Substitutions in a nanobody modelled against the RGS domain of G protein-coupled receptor kinase 3

The target was the RGS domain of mouse G protein-coupled receptor kinase 3: TFDKIFNQKIGFLLFKDFCLNEIGEAVPQVKFYEEIKEYEKLDNEEDRLRRSRQMYDAYIMRELLSSTHQFSKQAVEHVQSHLSKKQVTATLFQPYIEEICESLRGDIFQKFMESDKFTRFC

The starting binder was this nanobody, numbered sequentially along its chain: QLQLVESGGGLVQAGGSLRLSCTASGSFTLMGWFRQGPGKEREFVASILVALDRTYYADSVKGRFTISRDNAKNTLYLQMNSLKSEDTAVYYCAAISTSDPVLKFSHWGKGTRVTVSS

Modelled complex:
């Protein structure tokens, strides 16, 4: 299932490669998901503050400026509010993880399961 | 009720400067400038995230343009220096209101024309 494959390193890497190189879909979402998982491993507030601001600029602000709305107002406001108060916990981007996974669990994951890449893995 | 009114456009020689202004009514999360050149799609120029006072620029204008805001006058500015012919466009002030149900630029001015001659 989606969760079991996404929680395995090789399964996620195959899915990422599928999105980036085979269909060219969900590229920002997959890249952002990967960056959030690395962010969660940071163990001090200084690194989290620096990294979270870089990630906000690269992924969240870019969406807003393109007028392409992929994430809920609630998720964006959650991160904006916490950044303005410098409240940068490891789970800062959890609402985005939830929305990215929901977005990918549908058609894109089904296409992956039907692909040669998934079939050879299994 | 929500209005964005641009001013400050005109004709300027390459290498010159202009300052655009946008007078706003209402409360905004994000304010910015977009432009549309002849025969081109509208493109992002610069924006300011009001709560964090954090600025953002398109690569093509970094180091030449400066966005700023006067909170007391609710006015957004774009200082454009070292202008090039490719900066010729209609410049639009745009914003996302704090009350908008969806976070997208849905409030737009009518634009002010900037022409850069060689």
């Amino acid at each position: 299932t989606f969760d079991k494959i996404f929680n395995q390193k090789i399964g996620f890497l195959l899915f990422k490669d599928f999105c980036l190189n085979e269909i060219g879909e969900a590229v920002p979402q997959v890249k952002f998901y990967e960056e959030i998982k690395e962010y969660e491993k940071l163990d001090n507030e200084e690194d989290r503050l620096r990294r979270s601001r870089q990630m906000y600029d690269a992924y969240i602000m870019r969406e807003l400026l393109s007028s392409t709305h992929q994430f809920s107002k609630q998720a964006v406001e959650h991160v904006q509010s916490h950044l303005s108060k410098k409240q940068v916990t490891a789970t800062l981007f959890q609402p985005y993880i939830e929305e990215i996974c929901e977005s990918l669990r549908g058609d894109i994951f089904q296409k992956f399961m039907e692909s040669d890449k998934f079939t050879r893995f299994c | 009720q929500l209005q964005l009114v641009e001013s400050g456009g005109g004709l300027v020689q390459a290498g010159g400067s202009l300052r655009l202004s946008c007078t706003a009514s209402g409360s905004f999360t994000l304010m910015g400038w977009f432009r549309q050149g002849p025969g081109k799609e509208r493109e992002f120029v610069a924006s300011i995230l009001v709560a964090l006072d954090r600025t953002y620029y398109a690569d093509s204008v970094k180091g030449r343009f400066t966005i700023s805001r006067d909170n007391a006058k609710n006015t957004l500015y774009l200082q454009m220096n070292s202008l090039k012919s490719e900066d010729t466009a209609v410049y639009y002030c745009a914003a996302i209101s704090t009350s908008d149900p969806v976070l997208k630029f849905s409030h737009w001015g009518k634009g002010t024309r900037v022409t850069v001659s060689s």

All structures and binding outcomes described here were computed, and none was measured.

(1) The first variant carried arginine in place of binder Thr55, which had no stable target contact, and isoleucine in place of Phe105, which lay against target Leu65. With both present, the binder's hold was predicted to loosen. No reliable binding pose emerged, so contacts could not explain the loss or assign it to either substitution. The starting binder remained the lead.

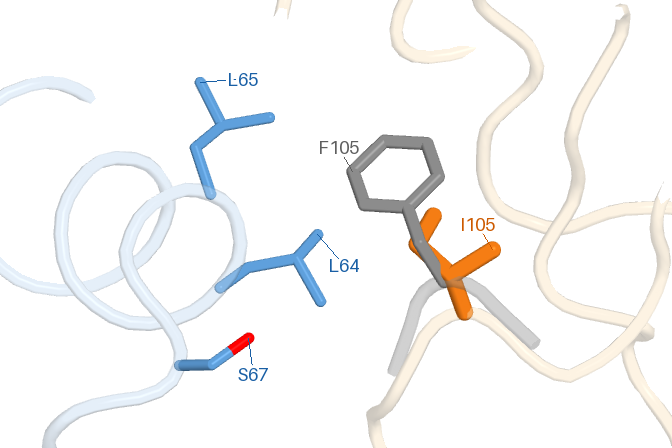
Isoleucine (orange) in place of binder Phe105 (gray), with target Leu64, Leu65 and Ser67 (blue). Each close-up shows one of several predicted models, with close polar atoms joined by dashes; the text goes by what most predictions agree on, which may be fewer bonds.

(2) Proline was placed at binder Leu103, which contacted target Leu64, Lys73 and Val76. Following this substitution, the target was predicted to be bound better, and the variant became the current lead. Pro103 kept all three contacts and added target Ser72. Its compact ring may have fitted this surface while steadying the binder loop.

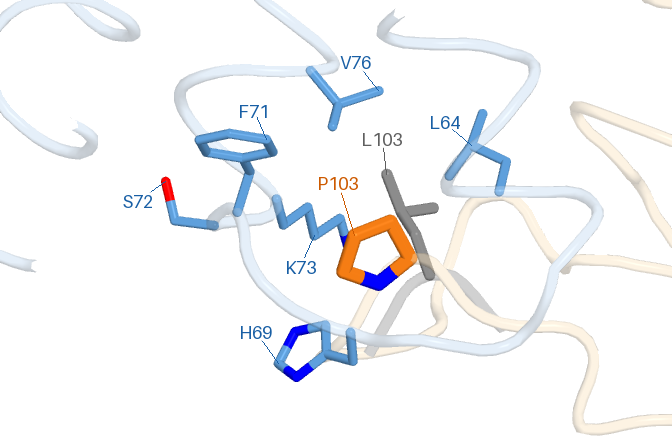
Proline in place of binder Leu103, with target Leu64, His69, Phe71, Ser72, Lys73 and Val76.

(3) Glycine was tried in place of binder Pro101, which grazed target Lys73. Introducing it greatly decreased predicted affinity, and it was dropped. The complex could not be modelled with confidence. Since the proline made so little contact, added loop flexibility was a plausible cause.

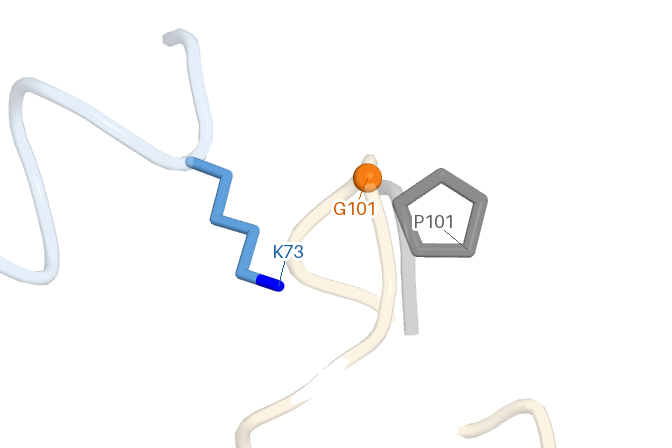
Glycine in place of binder Pro101, with target Lys73.

(4) Histidine took the place of binder Arg54, which formed a salt bridge with target Asp57. The binder bearing it was predicted to stick about as well as the current lead, which was kept. His54 hydrogen-bonded to Asp57 and rested against target Arg53 and Tyr56. Binder Tyr56 lost its hydrogen bond to Asp57 but reached target Leu65, binder Leu49 exchanged target Tyr56 for Gln80, and binder Leu30 lost target Leu64. These changes apparently cancelled out.

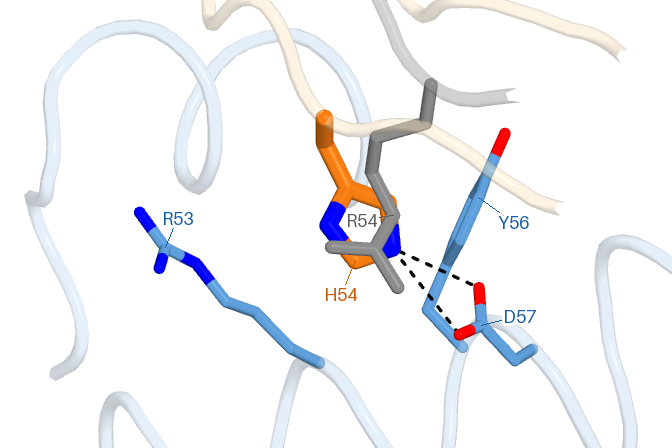
Histidine in place of binder Arg54, with target Arg53, Tyr56 and Asp57.

(5) Tyrosine was put in place of binder Leu52, which sat against target Ser84. Modelling indicated a much weaker interface, and leucine was retained. No dependable pose was obtained, so crowding by the larger ring was only a conjecture.

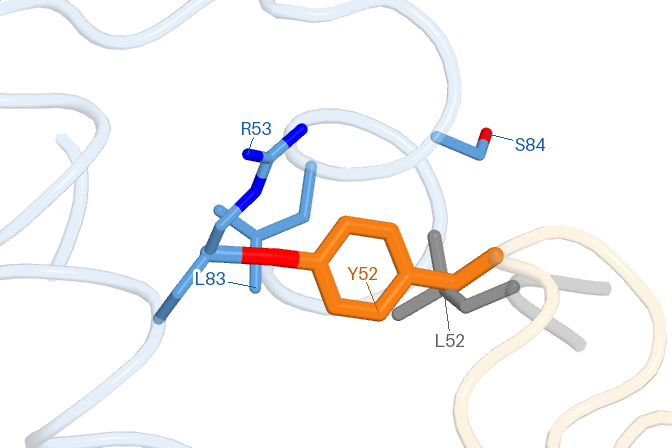
Tyrosine in place of binder Leu52, with target Arg53, Leu83 and Ser84.

(6) This variant had isoleucine in place of both binder Met31 and Ala51, neither of which touched the target consistently. With the pair in place, predicted binding rose sharply, and both were carried forward. Ile51 lay against target Gln80 and Ser84, whereas Ile31 still made no stable contact. Ile51 may have filled a gap beside the target helix, but neither substitution was tested alone.

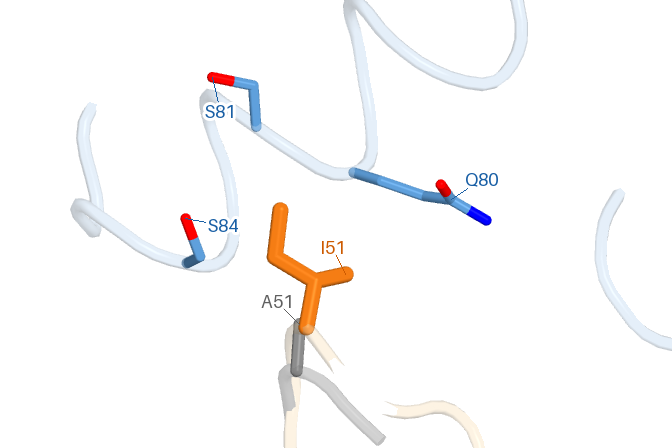
Isoleucine in place of binder Ala51, with target Gln80, Ser81 and Ser84.

(7) Valine was tried in place of binder Ile96, which lightly touched target Leu64. With valine present, the binder's grip was expected to slacken, and isoleucine was kept. Val96 had no persistent target contact, suggesting that the missing carbon had contributed to packing at the interface or within the binder.

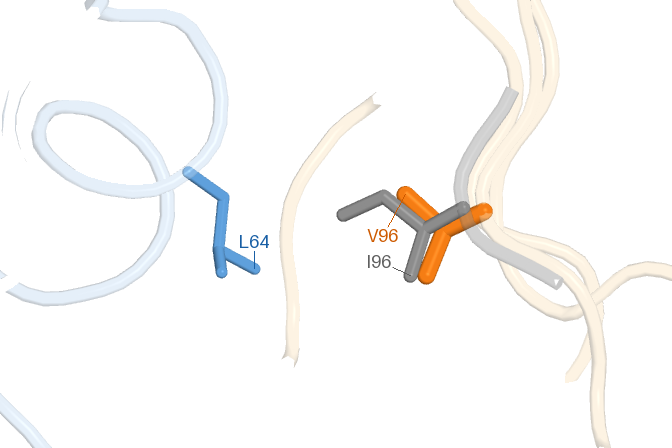
Valine in place of binder Ile96, with target Leu64.

(8) Isoleucine in place of binder Phe105, which contacted target Leu65, was now tested alone. Afterwards, the target was predicted to be bound about as well as by the current lead, which was retained. Ile105 still met Leu65, while target Leu64 gained binder Ile96 and lost Leu30 and Pro103. An aromatic ring thus seemed dispensable. This cast suspicion on Arg55 in the first variant, although the lead had since changed.

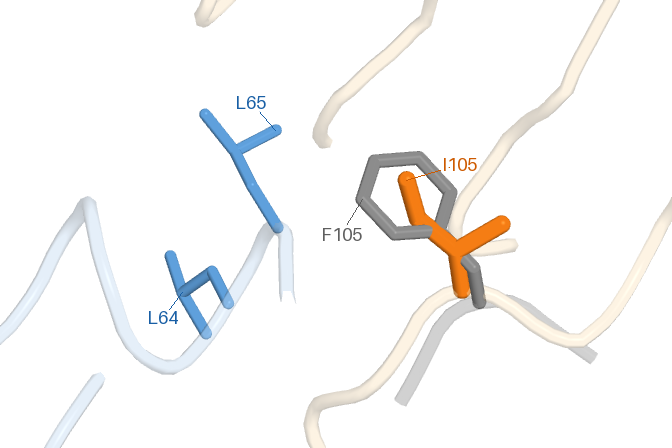
Isoleucine in place of binder Phe105, with target Leu64 and Leu65.

(9) Alanine in place of binder Pro101, which brushed target Lys73, was combined with leucine in place of Phe105, which contacted target Leu65. Introducing them left computed affinity essentially unchanged, and neither was adopted. Both new residues kept the old contacts, though binder Leu30 and Pro103 lost target Leu64. Alanine restricts the backbone more than glycine does, which may explain the different outcomes at position 101.

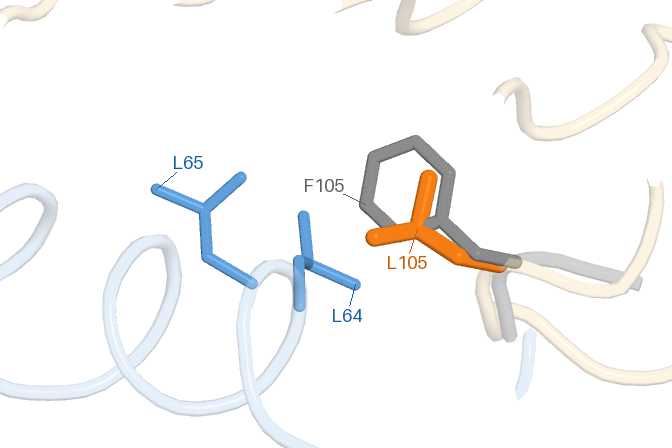
Leucine in place of binder Phe105, with target Leu64 and Leu65.

(10) Valine took the place of binder Leu52, which now contacted target Leu83 and Ser84. The resulting binder was predicted to stick less well than the current lead and was set aside. Val52 reached only Ser84, and binder Ile51 lost target Gln80. Together with the tyrosine variant, this suggested a site matched to the length and shape of leucine.

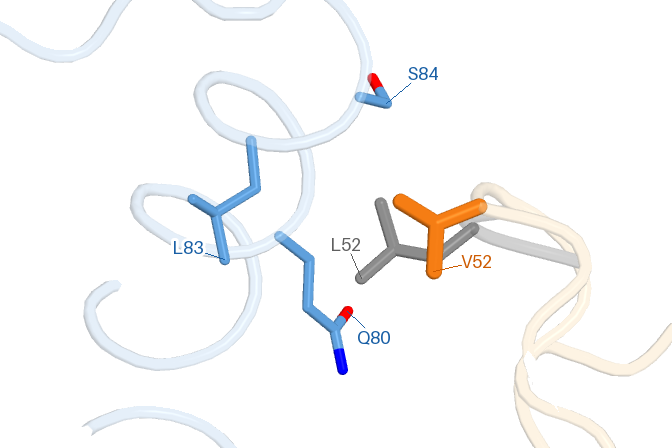
Valine in place of binder Leu52, with target Gln80, Leu83 and Ser84.

(11) Arginine was put in place of binder Pro103, which nestled among target Leu64, His69, Ser72, Lys73 and Val76. The modelled interface weakened, and proline was retained. Arg103 formed a salt bridge with target Glu77 but kept only Lys73 and Val76 of the earlier contacts. Lost packing and a positive charge beside Lys73 probably outweighed the new ion pair.

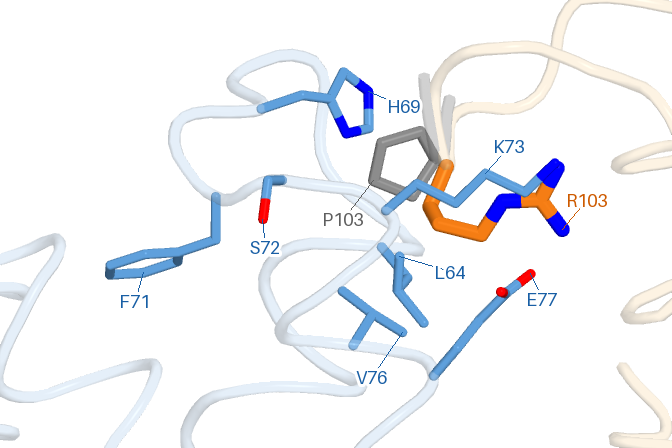
Arginine in place of binder Pro103, with target Leu64, His69, Ser72, Lys73, Val76 and Glu77.

(12) Alanine was tried in place of binder Arg54, which paired with target Asp57 but lay near the positively charged target Arg53. With alanine in place, predicted binding rose, and this variant became the current lead. Ala54 only grazed Arg53. Relief of repulsion, or of the cost of confining a large polar side chain, may have been worth more than the salt bridge. The latter cost could also explain why histidine had brought no gain.

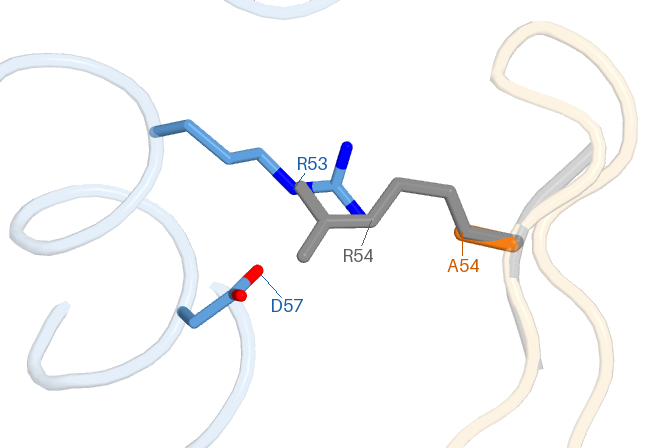
Alanine in place of binder Arg54, with target Arg53 and Asp57.

(13) Arginine took the place of binder Lys104, which leaned on target His69. With arginine present, the binder's hold was predicted to stay about the same, and lysine was kept. Arg104 left His69 and only brushed target Ser67, suggesting that the His69 contact mattered little.

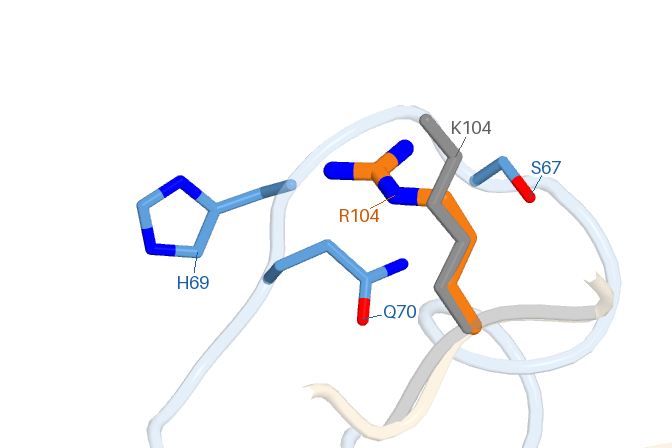
Arginine in place of binder Lys104, with target Ser67, His69 and Gln70.

(14) Asparagine was put in place of binder Tyr56, which hydrogen-bonded to target Asp57 and lay across Asp57, Met61 and Leu65. Following this substitution, the target was predicted to be bound far worse than by the current lead, which was retained. Asn56 made only marginal contact with Met61. The short amide probably could neither cover the hydrophobic patch nor reach Asp57.

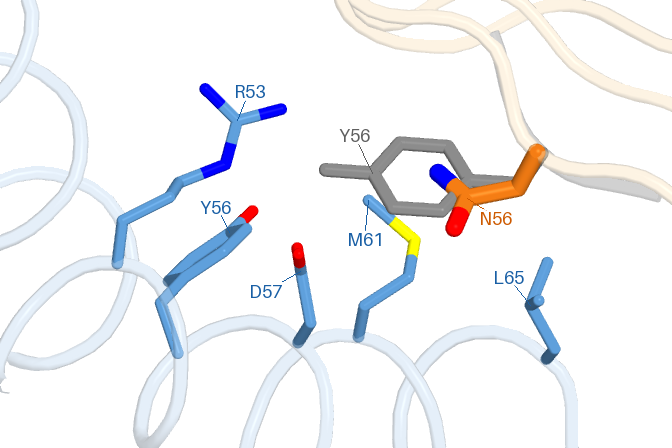
Asparagine in place of binder Tyr56, with target Arg53, Tyr56, Asp57, Met61 and Leu65.

(15) Tyrosine was tried in place of binder Ser47, which just reached target Leu65. Introducing it greatly decreased predicted affinity, and serine was kept. No reliable pose was available to explain this, although a bulky ring may have lacked room between the two proteins.

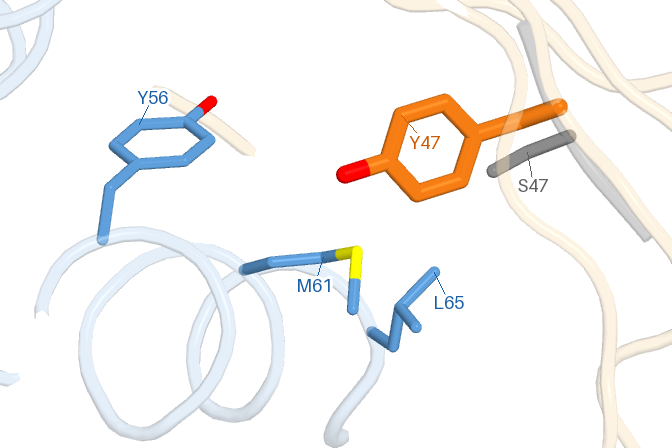
Tyrosine in place of binder Ser47, with target Tyr56, Met61 and Leu65.

(16) This variant combined isoleucine in place of binder Tyr56, which engaged target Asp57, Met61 and Leu65, with tyrosine in place of Pro103, which contacted target Leu64, Ser72, Lys73 and Val76. The binder bearing both was predicted to stick far worse than the current lead and was dropped. Ile56 kept Met61 and Leu65 but lost Asp57. Tyr103 lost Ser72, added target Glu77 and Gln80, and hydrogen-bonded to Gln80. The missing Asp57 bond, the loss of proline's rigidity, or both could have been responsible.

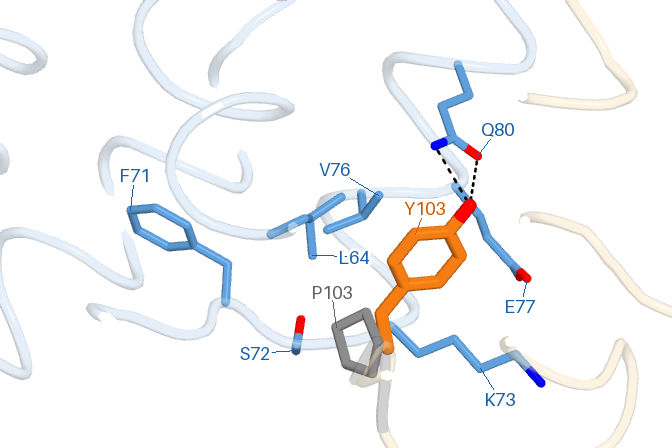
Tyrosine in place of binder Pro103, with target Leu64, Ser72, Lys73, Val76, Glu77 and Gln80.

(17) Phenylalanine took the place of binder Leu49, which rested on target Tyr56 and Met61. Modelling indicated a much weaker interface, and leucine was retained. Phe49 kept both contacts and reached target Gln80, which binder Ile51 lost, while binder Leu52 gained target Arg53. The contacts did not readily explain so large a loss, though the ring may have displaced its neighbours.

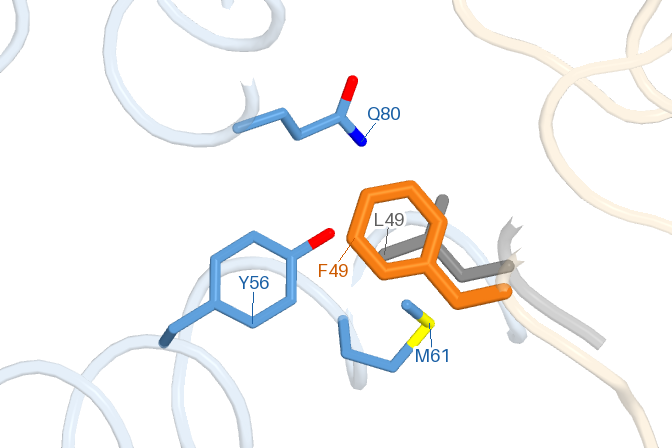
Phenylalanine in place of binder Leu49, with target Tyr56, Met61 and Gln80.

The best design was variant 12, which carried Ile31, Ile51, Ala54 and Pro103. Its interface was modelled with confidence, and it was predicted to bind far better than the starting nanobody.

Its sequence was: QLQLVESGGGLVQAGGSLRLSCTASGSFTLIGWFRQGPGKEREFVASILVILDATYYADSVKGRFTISRDNAKNTLYLQMNSLKSEDTAVYYCAAISTSDPVPKFSHWGKGTRVTVSS

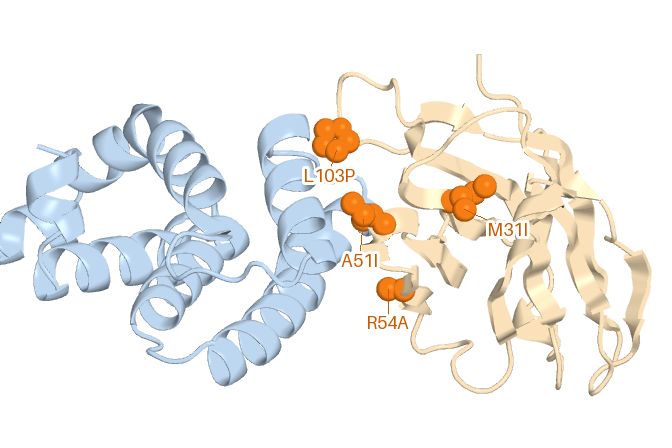
The final complex, with the target pale blue, the binder pale orange and the side chains that differ from the start as orange spheres.

Overall, the predictions favored a largely hydrophobic binder surface. Binder Leu30, Phe44, Leu49, Tyr56 and Phe105 covered the helical patch formed by target Met61, Leu64 and Leu65, although the first two were never varied. Tyrosine suited position 56, where it also hydrogen-bonded to target Asp57, and leucine suited position 49, whereas position 105 accepted aromatic or aliphatic side chains. Along target Gln80, Leu83 and Ser84, the models favored binder Leu52 and Ile51, the latter tested only with Ile31. Proline was preferred at binder position 103, against target Lys73 and Val76, and alanine at 54, while 104 accepted lysine or arginine.

The predictions argued against aromatic rings at binder positions 47, 49 and 52, shorter side chains at 52, 56 and 96, and glycine at 101. They also disfavored arginine at 54 or 103, where it sat beside a positive target residue, even though it formed a salt bridge in each case.